# Predicted effects of substitutions in a nanobody against an exosporium leader peptide

The target was an exosporium leader peptide from Bacillaceae; the sequence shown may be a single domain of it.

Target sequence: MSEENGFDSHGILNSAALDSNSIGPTLPPIPPFTLPSGPTGATGITGPMGATGSTGPTEPVPQSAFRAENPTSQSITEISTKVLFPTPIFDLNSEYDPLNSTFIPKQSGIYSIIASVVPFPDTPTIDQKFILLINVNGNPIERVDNYRENFNVNTVLMGTTASTIYRLNAGDTVEVFASFAGDTGTTVSGTNLNFFAAARFPSQ

Starting nanobody, the first parent, with both chains numbered sequentially as shown: EVKLVESGGGLVQPGGSLRLSCAASGSVGIIPVMGWYRQTPGKQRDLVADISINGKTHYGDSVKGRFTISRDNTKNTVYLQMNSLKPEDTAVYYCYGLVPFLPAYWGQGTQVTVSS

Predicted structure:
Amino acid sequence: MSEENGFDSHGILNSAALDSNSIGPTLPPIPPFTLPSGPTGATGITGPMGATGSTGPTEPVPQSAFRAENPTSQSITEISTKVLFPTPIFDLNSEYDPLNSTFIPKQSGIYSIIASVVPFPDTPTIDQKFILLINVNGNPIERVDNYRENFNVNTVLMGTTASTIYRLNAGDTVEVFASFAGDTGTTVSGTNLNFFAAARFPSQ
Amino acid sequence: EVKLVESGGGLVQPGGSLRLSCAASGSVGIIPVMGWYRQTPGKQRDLVADISINGKTHYGDSVKGRFTISRDNTKNTVYLQMNSLKPEDTAVYYCYGLVPFLPAYWGQGTQVTVSS
């Protein structure tokens, strides 16, 4: 059987630029965006009594997280187009609609929202601008413009990630949109390349 | 390994025509973007033309209207029809291919010489 690629992340060390602590030649690669797992106060003492439950409902608030992917290629044009993520990987609170590629939170709260898309332009030998949006209720709340001077036939790399922390109300719609400025292209097909994910922080 | 092999270069009179071909072989599927750069000694490489798997074409300003790029995806081959050739078109013409995540593939180049 094939060994070990991705089989267990235990031995994968994010590359660290620690060998030069004077800010090294580049910033170190950050590890995958690490959401606080809630207040990390638990560095401390075993079991100080946690906050006593309030007088609210006795049921725990459901955990909210989803990830969806599109392993196939999708055309992207100059017109802002909803990026499709039809393949749910997990959806802890049944909040993701894969038919419409829409996240609809069931609870109000603070959410981490991430969208990552790898485009491949039809004309990589001109200056390229790829625009990735996270929209809430049809309005952009996060925009990333990935501008590349022409690739001059070097390696074509335009992977683009939009990430934000944002207050959502129950029933809000969260969707991902993309466009090229001045070109057309596609998303690159493949596992783990194009994904849409969100998670709710513990309540405050 | 992927190889790009150019053909069709040569000597031609001003106003003449040439047709270049570049075929991709090796363990590669259809290359999403193929095209041509050219280089005159002592100068930077100059974009001539490229064409995507979807047939979208792009031309350098100096060749627009005179050159036509096309491709045959079943043969993984790109063609450059060069008409109304001028002495300033004299260069080594390099085929290239672009795929996601990898450095560009380059041919060895073919000489085109336009002189009276």

Every structure and every binding outcome described here was computed, and none was measured.

## G to M at position 55, H to N at position 58 and L to R at position 102

The predicted binding outcome for G to M at position 55, H to N at position 58 and L to R at position 102, with the starting nanobody as the point of comparison, was a gain. The candidate became the new parent. In the second CDR loop, binder H58 had packed on target T123 and I126 and hydrogen-bonded to T125. N58 gave up I126 but kept the other two, presumably because asparagine is smaller yet still polar. Binder position 55 met nothing steady before or after, and R102, in the third CDR loop, only grazed target T155. These contacts do not explain the gain, which belongs to the three substitutions together.

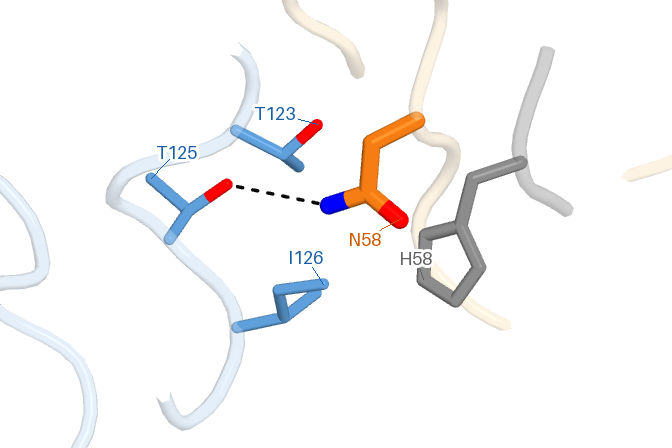
Close-up of H to N at position 58, with the old side chain in gray, the new one in orange and target residues T123, T125 and I126 in blue. These views use one predicted model apiece and draw its polar contacts as dashes; the text counts only contacts that most of the models share.

## P to L at position 32, S to L at position 52 and Y to H at position 96

Binding affinity following P to L at position 32, S to L at position 52 and Y to H at position 96 was predicted to be far lower, so the parent stayed in place. In the parent, binder P32 (first CDR loop) packed on target F120, S52 (second CDR loop) packed on and hydrogen-bonded to D122, and Y96 (third CDR loop) lightly brushed T125. The candidate's placement could not be modelled reliably, so its new contacts are unknown. One likely contributor is that leucine at position 52 cannot hydrogen-bond to D122 through its side chain, though the three changes were not separated.

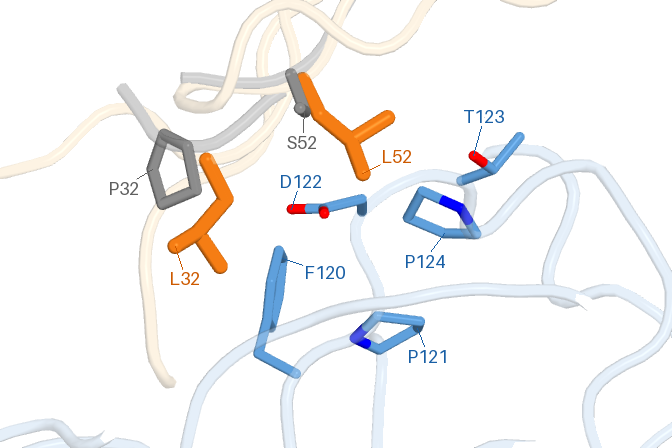
Close-up of P to L at position 32 and S to L at position 52, laid onto the parent's pose, with target residues F120, P121, D122, T123 and P124.

## S to Y at position 52 and R to Y at position 102

All told, the variant with S to Y at position 52 and R to Y at position 102 was predicted to bind the target much more weakly, and the parent was retained. Binder S52 had packed on and hydrogen-bonded to target D122, while R102 made only a faint contact with T155. No dependable model of the new complex emerged. Tyrosine is polar like serine but far larger, so bulk at position 52 may have been a problem; the data do not separate it from the change at position 102.

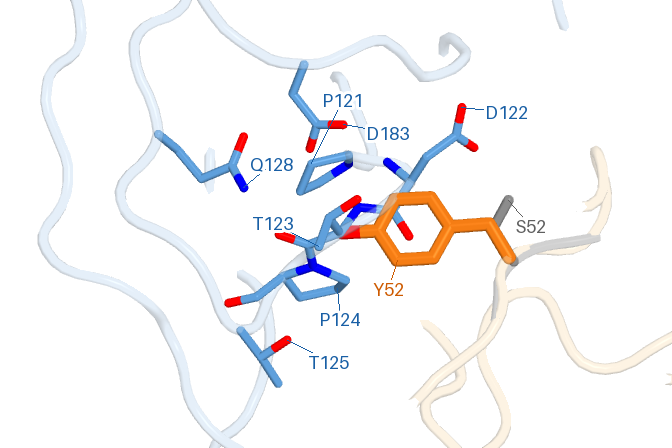
Close-up of S to Y at position 52, laid onto the parent's pose, with target residues including D122, T123, P124, T125 and D183.

## A to L at position 104

The predicted binding outcome for A to L at position 104, with the parent as the point of comparison, was a large loss, and the substitution was not carried forward. Binder A104, in the third CDR loop, had made slight contact with target V153. The candidate's pose was too uncertain to show what L104 would touch. As this was the only change, the loss can be assigned to it. Leucine is nonpolar like alanine but larger, which suggests that there was little room for added bulk.

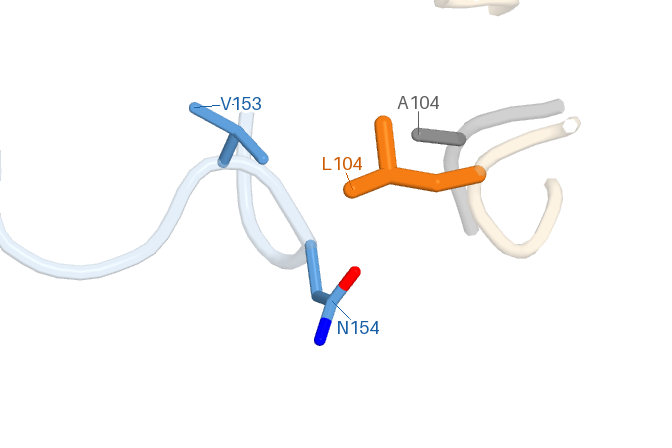
Close-up of A to L at position 104, with target residues V153 and N154.

## P to W at position 100

Binding affinity following P to W at position 100 was predicted to be far lower, and the parent was kept. Binder P100, in the third CDR loop, had packed on target F120 and V188, a nonpolar surface. The modelling gave no trustworthy arrangement for W100. Tryptophan is also largely nonpolar, so its much greater size is the likelier reason for the loss, which this single substitution accounts for.

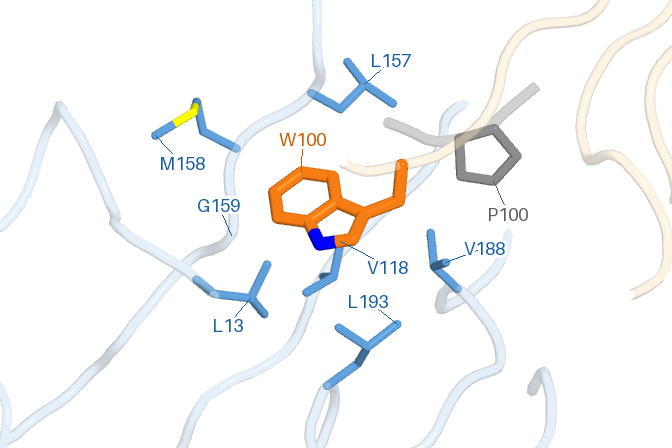
Close-up of P to W at position 100, with target residues including L13, V118, L157, V188 and L193.

## S to N at position 52 and L to D at position 98

All told, the variant with S to N at position 52 and L to D at position 98 was predicted to bind the target much more weakly, so the parent did not change. Binder S52 had packed on and hydrogen-bonded to target D122, and L98, in the third CDR loop, had packed on P124. The new complex could not be placed with any certainty. Aspartate brings a negative charge to a spot where leucine had met a nonpolar proline, a plausible source of trouble, but the two substitutions were tested only as a pair.

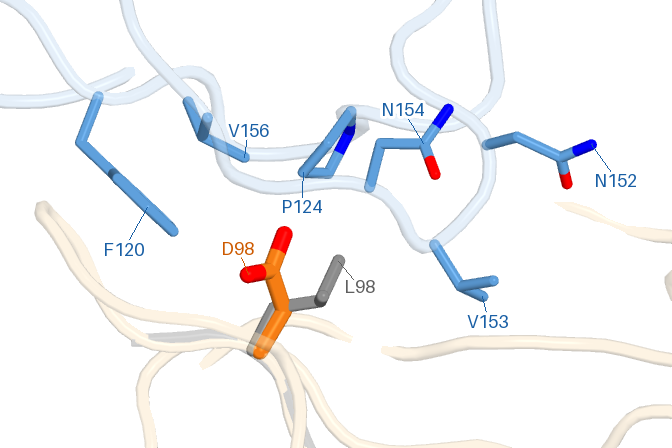
Close-up of L to D at position 98, laid onto the parent's pose, with target residues including F120, P124, V153 and V156.

## P to F at position 32, D to N at position 50 and N to D at position 54

The predicted binding outcome for P to F at position 32, D to N at position 50 and N to D at position 54, with the parent as the point of comparison, was a large loss; none of the three was adopted. In the parent, binder P32 packed on target F120, while D50 and N54, both of the second CDR loop, hydrogen-bonded to T125 and D122 respectively. The candidate's own contacts could not be read from its unreliable model. D54 would set a negative charge near the negative D122, so repulsion may have contributed, without being shown to be the sole cause.

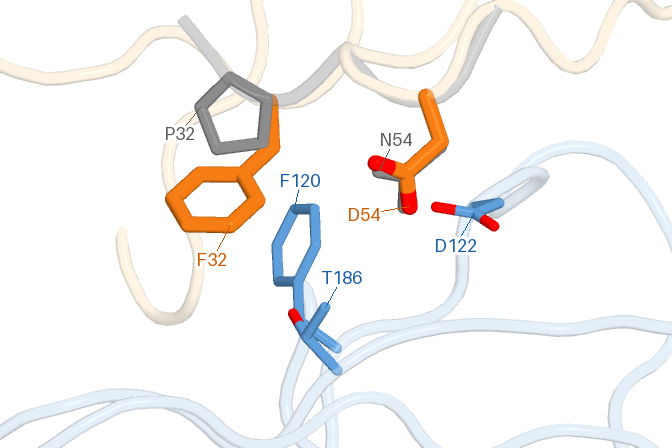
Close-up of P to F at position 32 and N to D at position 54, laid onto the parent's pose, with target residues F120, D122 and T186.

## Y to F at position 96

Binding affinity following Y to F at position 96 was predicted to be higher, and this candidate became the new parent. Binder Y96 had only skimmed target T125, whereas F96 packed on V153. Phenylalanine keeps the aromatic ring but lacks tyrosine's hydroxyl, which probably suits contact with a nonpolar valine. The substitution was made alone, so the gain is its own.

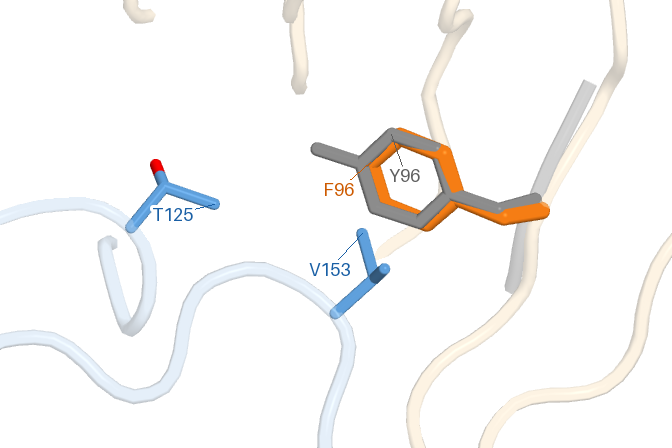
Close-up of Y to F at position 96, with target residues T125 and V153.

## N to D at position 58

All told, the variant with N to D at position 58 was predicted to bind the target much more weakly, and N58 was retained. Binder N58 had packed on target T123 and hydrogen-bonded to T125. What replaced those contacts is unknown, since the model of the complex was not dependable. Asparagine and aspartate are nearly the same size, so the added negative charge is the likely cause of this isolated loss.

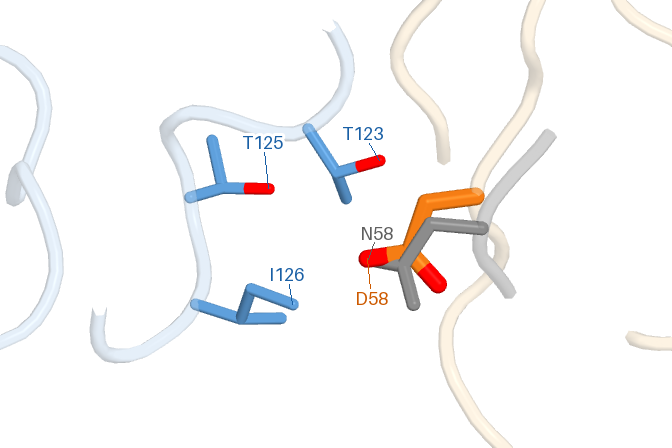
Close-up of N to D at position 58, with target residues T123, T125 and I126.

## I to S at position 53 and N to R at position 54

The predicted binding outcome for I to S at position 53 and N to R at position 54, with the parent as the point of comparison, was a gain, and both substitutions were carried forward. Binder N54 had packed on and hydrogen-bonded to target D122. R54 formed a salt bridge with D122 and still packed on it, while also packing on T186 and hydrogen-bonding to S75 and to the backbone of G185. A positive charge facing an acidic residue is a sensible explanation. Position 53 had no steady target contact with either residue, though its share in the gain was not tested. A hydrogen bond from the backbone of binder R102 to T155 disappeared.

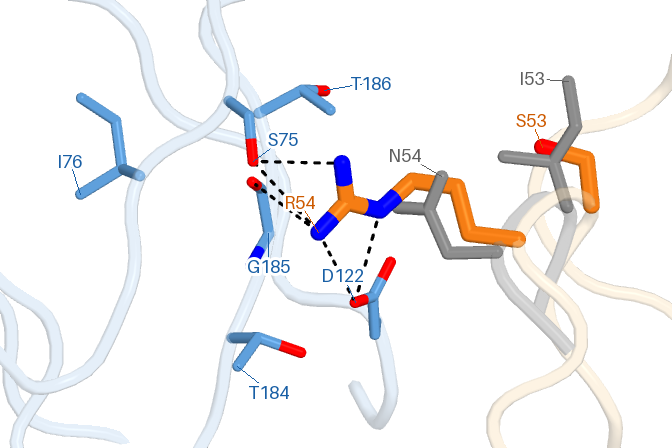
Close-up of I to S at position 53 and N to R at position 54, with target residues including S75, D122, G185 and T186.

## S to N at position 52 and F to V at position 96

Binding affinity following S to N at position 52 and F to V at position 96 was predicted to be far lower, and the parent stood. Binder N52 hydrogen-bonded to target D122, where S52 had packed. V96 lost the contact F96 had made with V153, perhaps because valine is smaller and has no ring. Elsewhere, binder V33 gained F120 and K56 gained a hydrogen bond to T184, but Y37 lost its hydrogen bond to N152, and R54 lost its hydrogen bond to S75 and its packing on D122. The two substitutions cannot be ranked by blame.

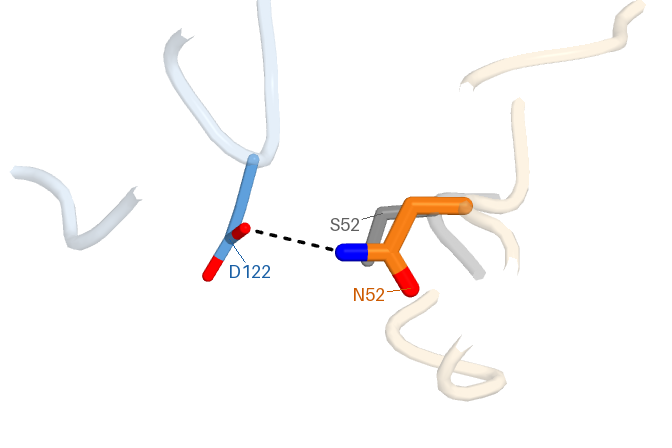
Close-up of S to N at position 52, with target residue D122.

## N to H at position 58, L to F at position 98 and V to W at position 99

All told, the variant with N to H at position 58, L to F at position 98 and V to W at position 99 was predicted to bind the target much more weakly, and it was set aside. Binder H58 kept the contacts of N58 with target T123 and T125 and added I126. F98 held P124 and V153 but exchanged V156 for T155, and position 99 touched F120 only lightly throughout. The binder's pose shifted, V33 gained packing on F120, and Y37 lost its hydrogen bond to N152. These modest changes do not account for so large a loss.

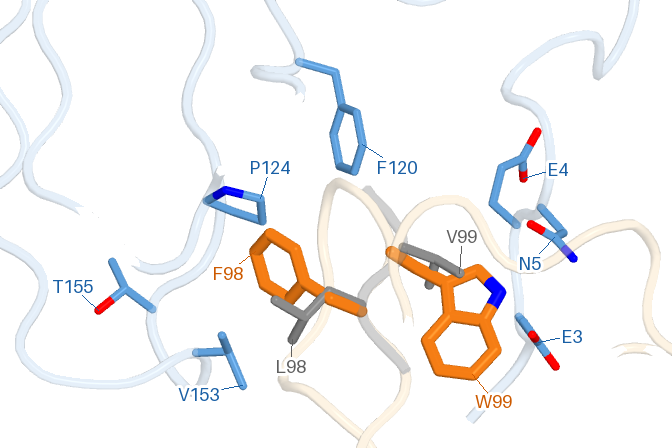
Close-up of L to F at position 98 and V to W at position 99, with target residues including F120, P124, V153 and T155.

## P to A at position 32, R to Y at position 54 and V to L at position 99

The predicted binding outcome for P to A at position 32, R to Y at position 54 and V to L at position 99, with the parent as the point of comparison, was a large loss, leaving the parent unchanged. Binder A32 still packed on target F120, and L99 brushed it much as V99 had. Y54, however, only grazed D122 and lost R54's links to S75, G185 and T186. Tyrosine lacks the positive charge needed for the salt bridge, which probably mattered. K56 gained a hydrogen bond to T184 and F96 gained packing on T125, while Y37 lost its hydrogen bond to N152.

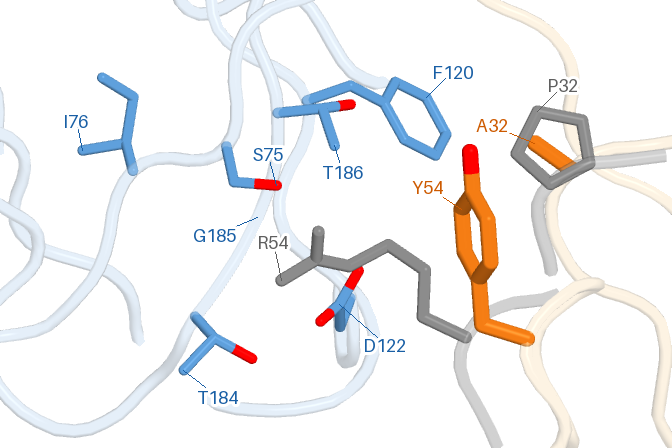
Close-up of P to A at position 32 and R to Y at position 54, with target residues including S75, F120, D122, G185 and T186.

## R to H at position 54 and F to Y at position 101

Binding affinity following R to H at position 54 and F to Y at position 101 was predicted to be far lower, so neither substitution was kept. Binder H54 hydrogen-bonded to target D122 but lost R54's other contacts. In the third CDR loop, Y101 still packed on V118 and L193 but no longer on L18 or V188; its added hydroxyl may suit that nonpolar surface poorly. The pose also shifted, with V33 gaining F120, K56 a hydrogen bond to T184 and F96 packing on T125. The pair leaves the main cause open.

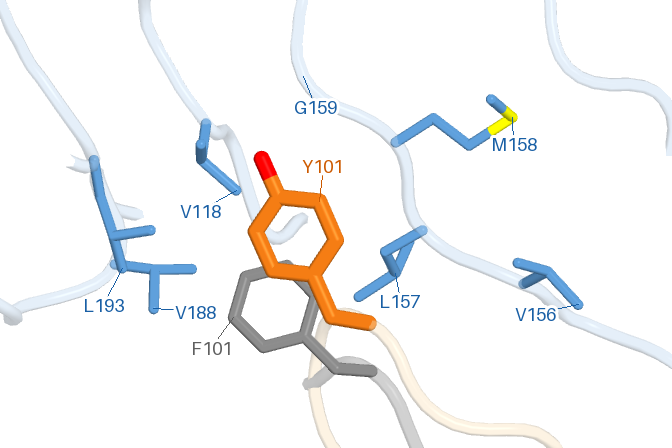
Close-up of F to Y at position 101, with target residues including V118, L157, V188 and L193.

## V to T at position 33, S to P at position 52 and R to E at position 54

All told, the variant with V to T at position 33, S to P at position 52 and R to E at position 54 was predicted to bind the target much more weakly, and the parent held. Binder V33, in the first CDR loop, had packed on target P124 and S52 on D122, while R54 had its salt bridge with D122. No credible pose was available for the candidate. Glutamate reverses the charge facing D122, a likely handicap, although the other two changes could have contributed.

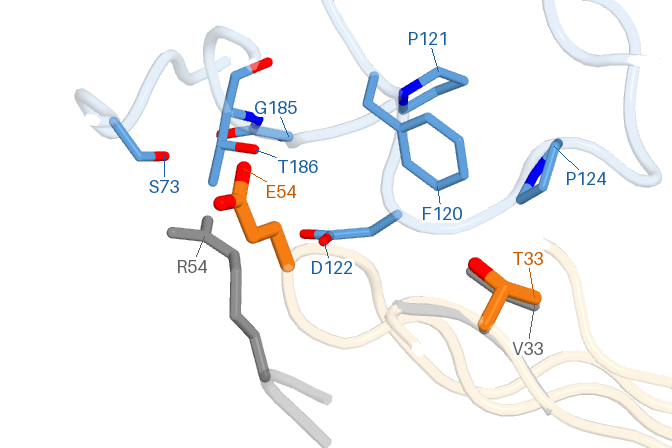
Close-up of V to T at position 33 and R to E at position 54, laid onto the parent's pose, with target residues including F120, D122, P124, G185 and T186.

## V to I at position 33

The predicted binding outcome for V to I at position 33, with the parent as the point of comparison, was a loss, though not a large one, and V33 was retained. Binder V33 had packed on target P124; I33 packed on P124, F120 and D122. The broader contact therefore does not explain the weaker prediction. Isoleucine's slightly greater bulk may have carried a cost that the contacts do not show.

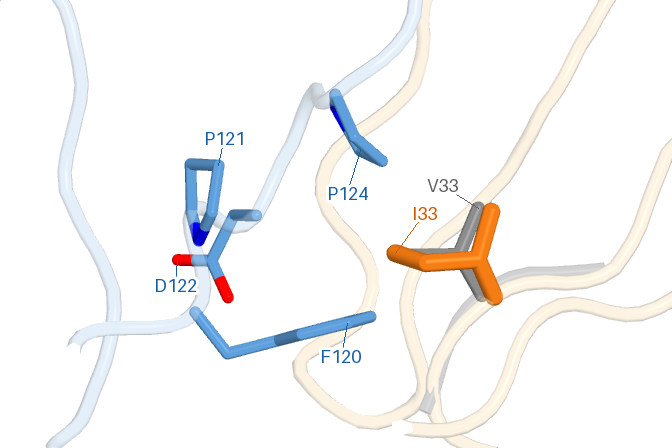
Close-up of V to I at position 33, with target residues F120, P121, D122 and P124.

## S to N at position 52, N to I at position 58 and F to L at position 96

Binding affinity following S to N at position 52, N to I at position 58 and F to L at position 96 was predicted to be far lower, and the parent remained. Binder N52 packed on target D122 and hydrogen-bonded to it, and L96 still packed on V153. I58 kept T123 but lost the hydrogen bond to T125, as expected of a nonpolar side chain. K56 gained T123 and T184, and V33 gained F120, but Y37 lost N152 and V153, and L47 lost T125. No single substitution can be held responsible.

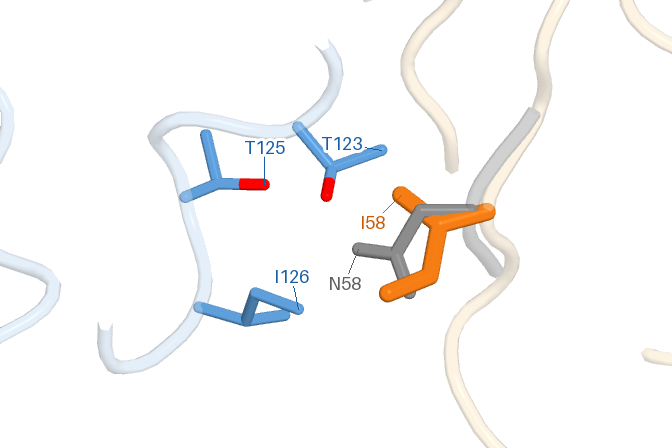
Close-up of N to I at position 58, with target residues T123, T125 and I126.

## S to D at position 52 and K to F at position 56

All told, the variant with S to D at position 52 and K to F at position 56 was predicted to bind the target much more weakly, and it was not adopted. Binder S52 had packed on target D122; K56, also in the second CDR loop, had packed on D122 and formed a salt bridge with D183. The candidate could not be modelled convincingly. Together the substitutions added a negative charge and removed a positive one opposite acidic residues, which probably disfavored binding, but their effects were not separated.

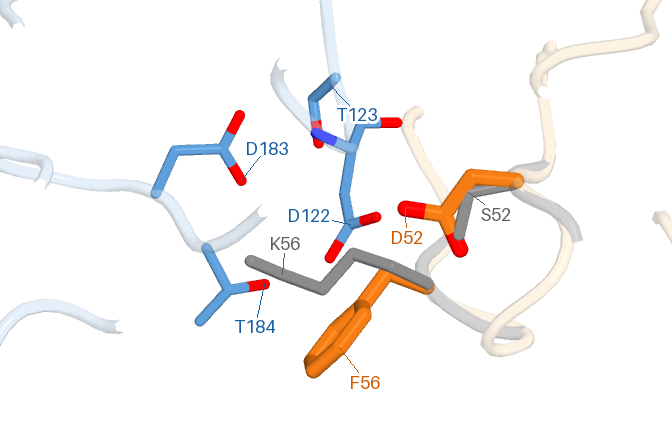
Close-up of S to D at position 52 and K to F at position 56, laid onto the parent's pose, with target residues D122, T123, D183 and T184.

## The final design

The best design was the parent that carried M55, N58, R102, F96, S53 and R54. It was predicted to bind far more strongly than the starting nanobody, and its modelled interface was well defined.

Final sequence: EVKLVESGGGLVQPGGSLRLSCAASGSVGIIPVMGWYRQTPGKQRDLVADISSRMKTNYGDSVKGRFTISRDNTKNTVYLQMNSLKPEDTAVYYCFGLVPFRPAYWGQGTQVTVSS

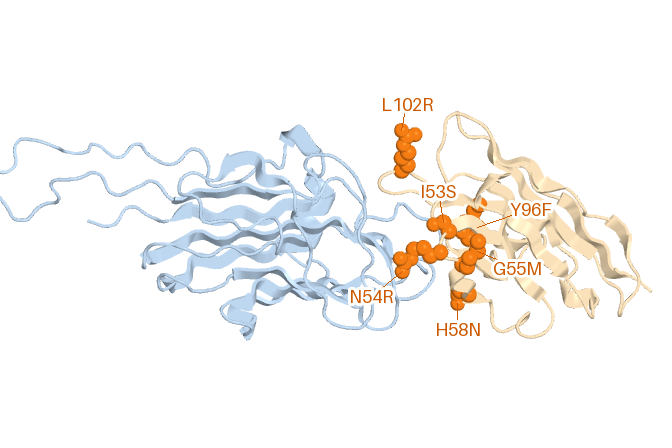
The whole final complex, with the target in pale blue, the binder in pale orange and the side chains that differ from the start as orange spheres.

## What this target wants from a binder

The predictions favored positive charge opposite the target's acidic residues. Binder R54 answered D122, and K56 answered both D122 and D183. Replacing R54 with tyrosine, histidine or glutamate always accompanied a large predicted loss, though always alongside other changes; K56 was replaced only once, also in company.

Nearby, the predictions favored small, polar S52 beside D122. Every replacement there fell in a losing group, so the preference is consistent but not isolated. At position 58, a neutral polar side chain that reaches T123 and T125 was favored, and aspartate was clearly disfavored on its own. D50, which hydrogen-bonded to T125, is best left alone, on thinner evidence.

The third CDR loop called for nonpolar side chains of fitted size. F96 against V153 was favored over tyrosine in a direct test. P100 and A104 did not tolerate the much larger tryptophan and leucine, respectively. L98 and F101 also lined this nonpolar surface, but their replacements were tested only in combination. In the first CDR loop, V33 was favored over isoleucine even though isoleucine touched more of the target, a reminder that wider contact need not mean stronger predicted binding. P32 packed on F120, and its replacements never appeared in a favored candidate, again only in groups.

The framework residues Y37, L47 and W106 supported the interface but were never varied. Positions 53, 55 and 102 made little or no steady side-chain contact, so their part in the predicted gains remains unresolved. Overall, the predictions advise against negative charge near D122 and D183, and against added bulk at positions 100 and 104.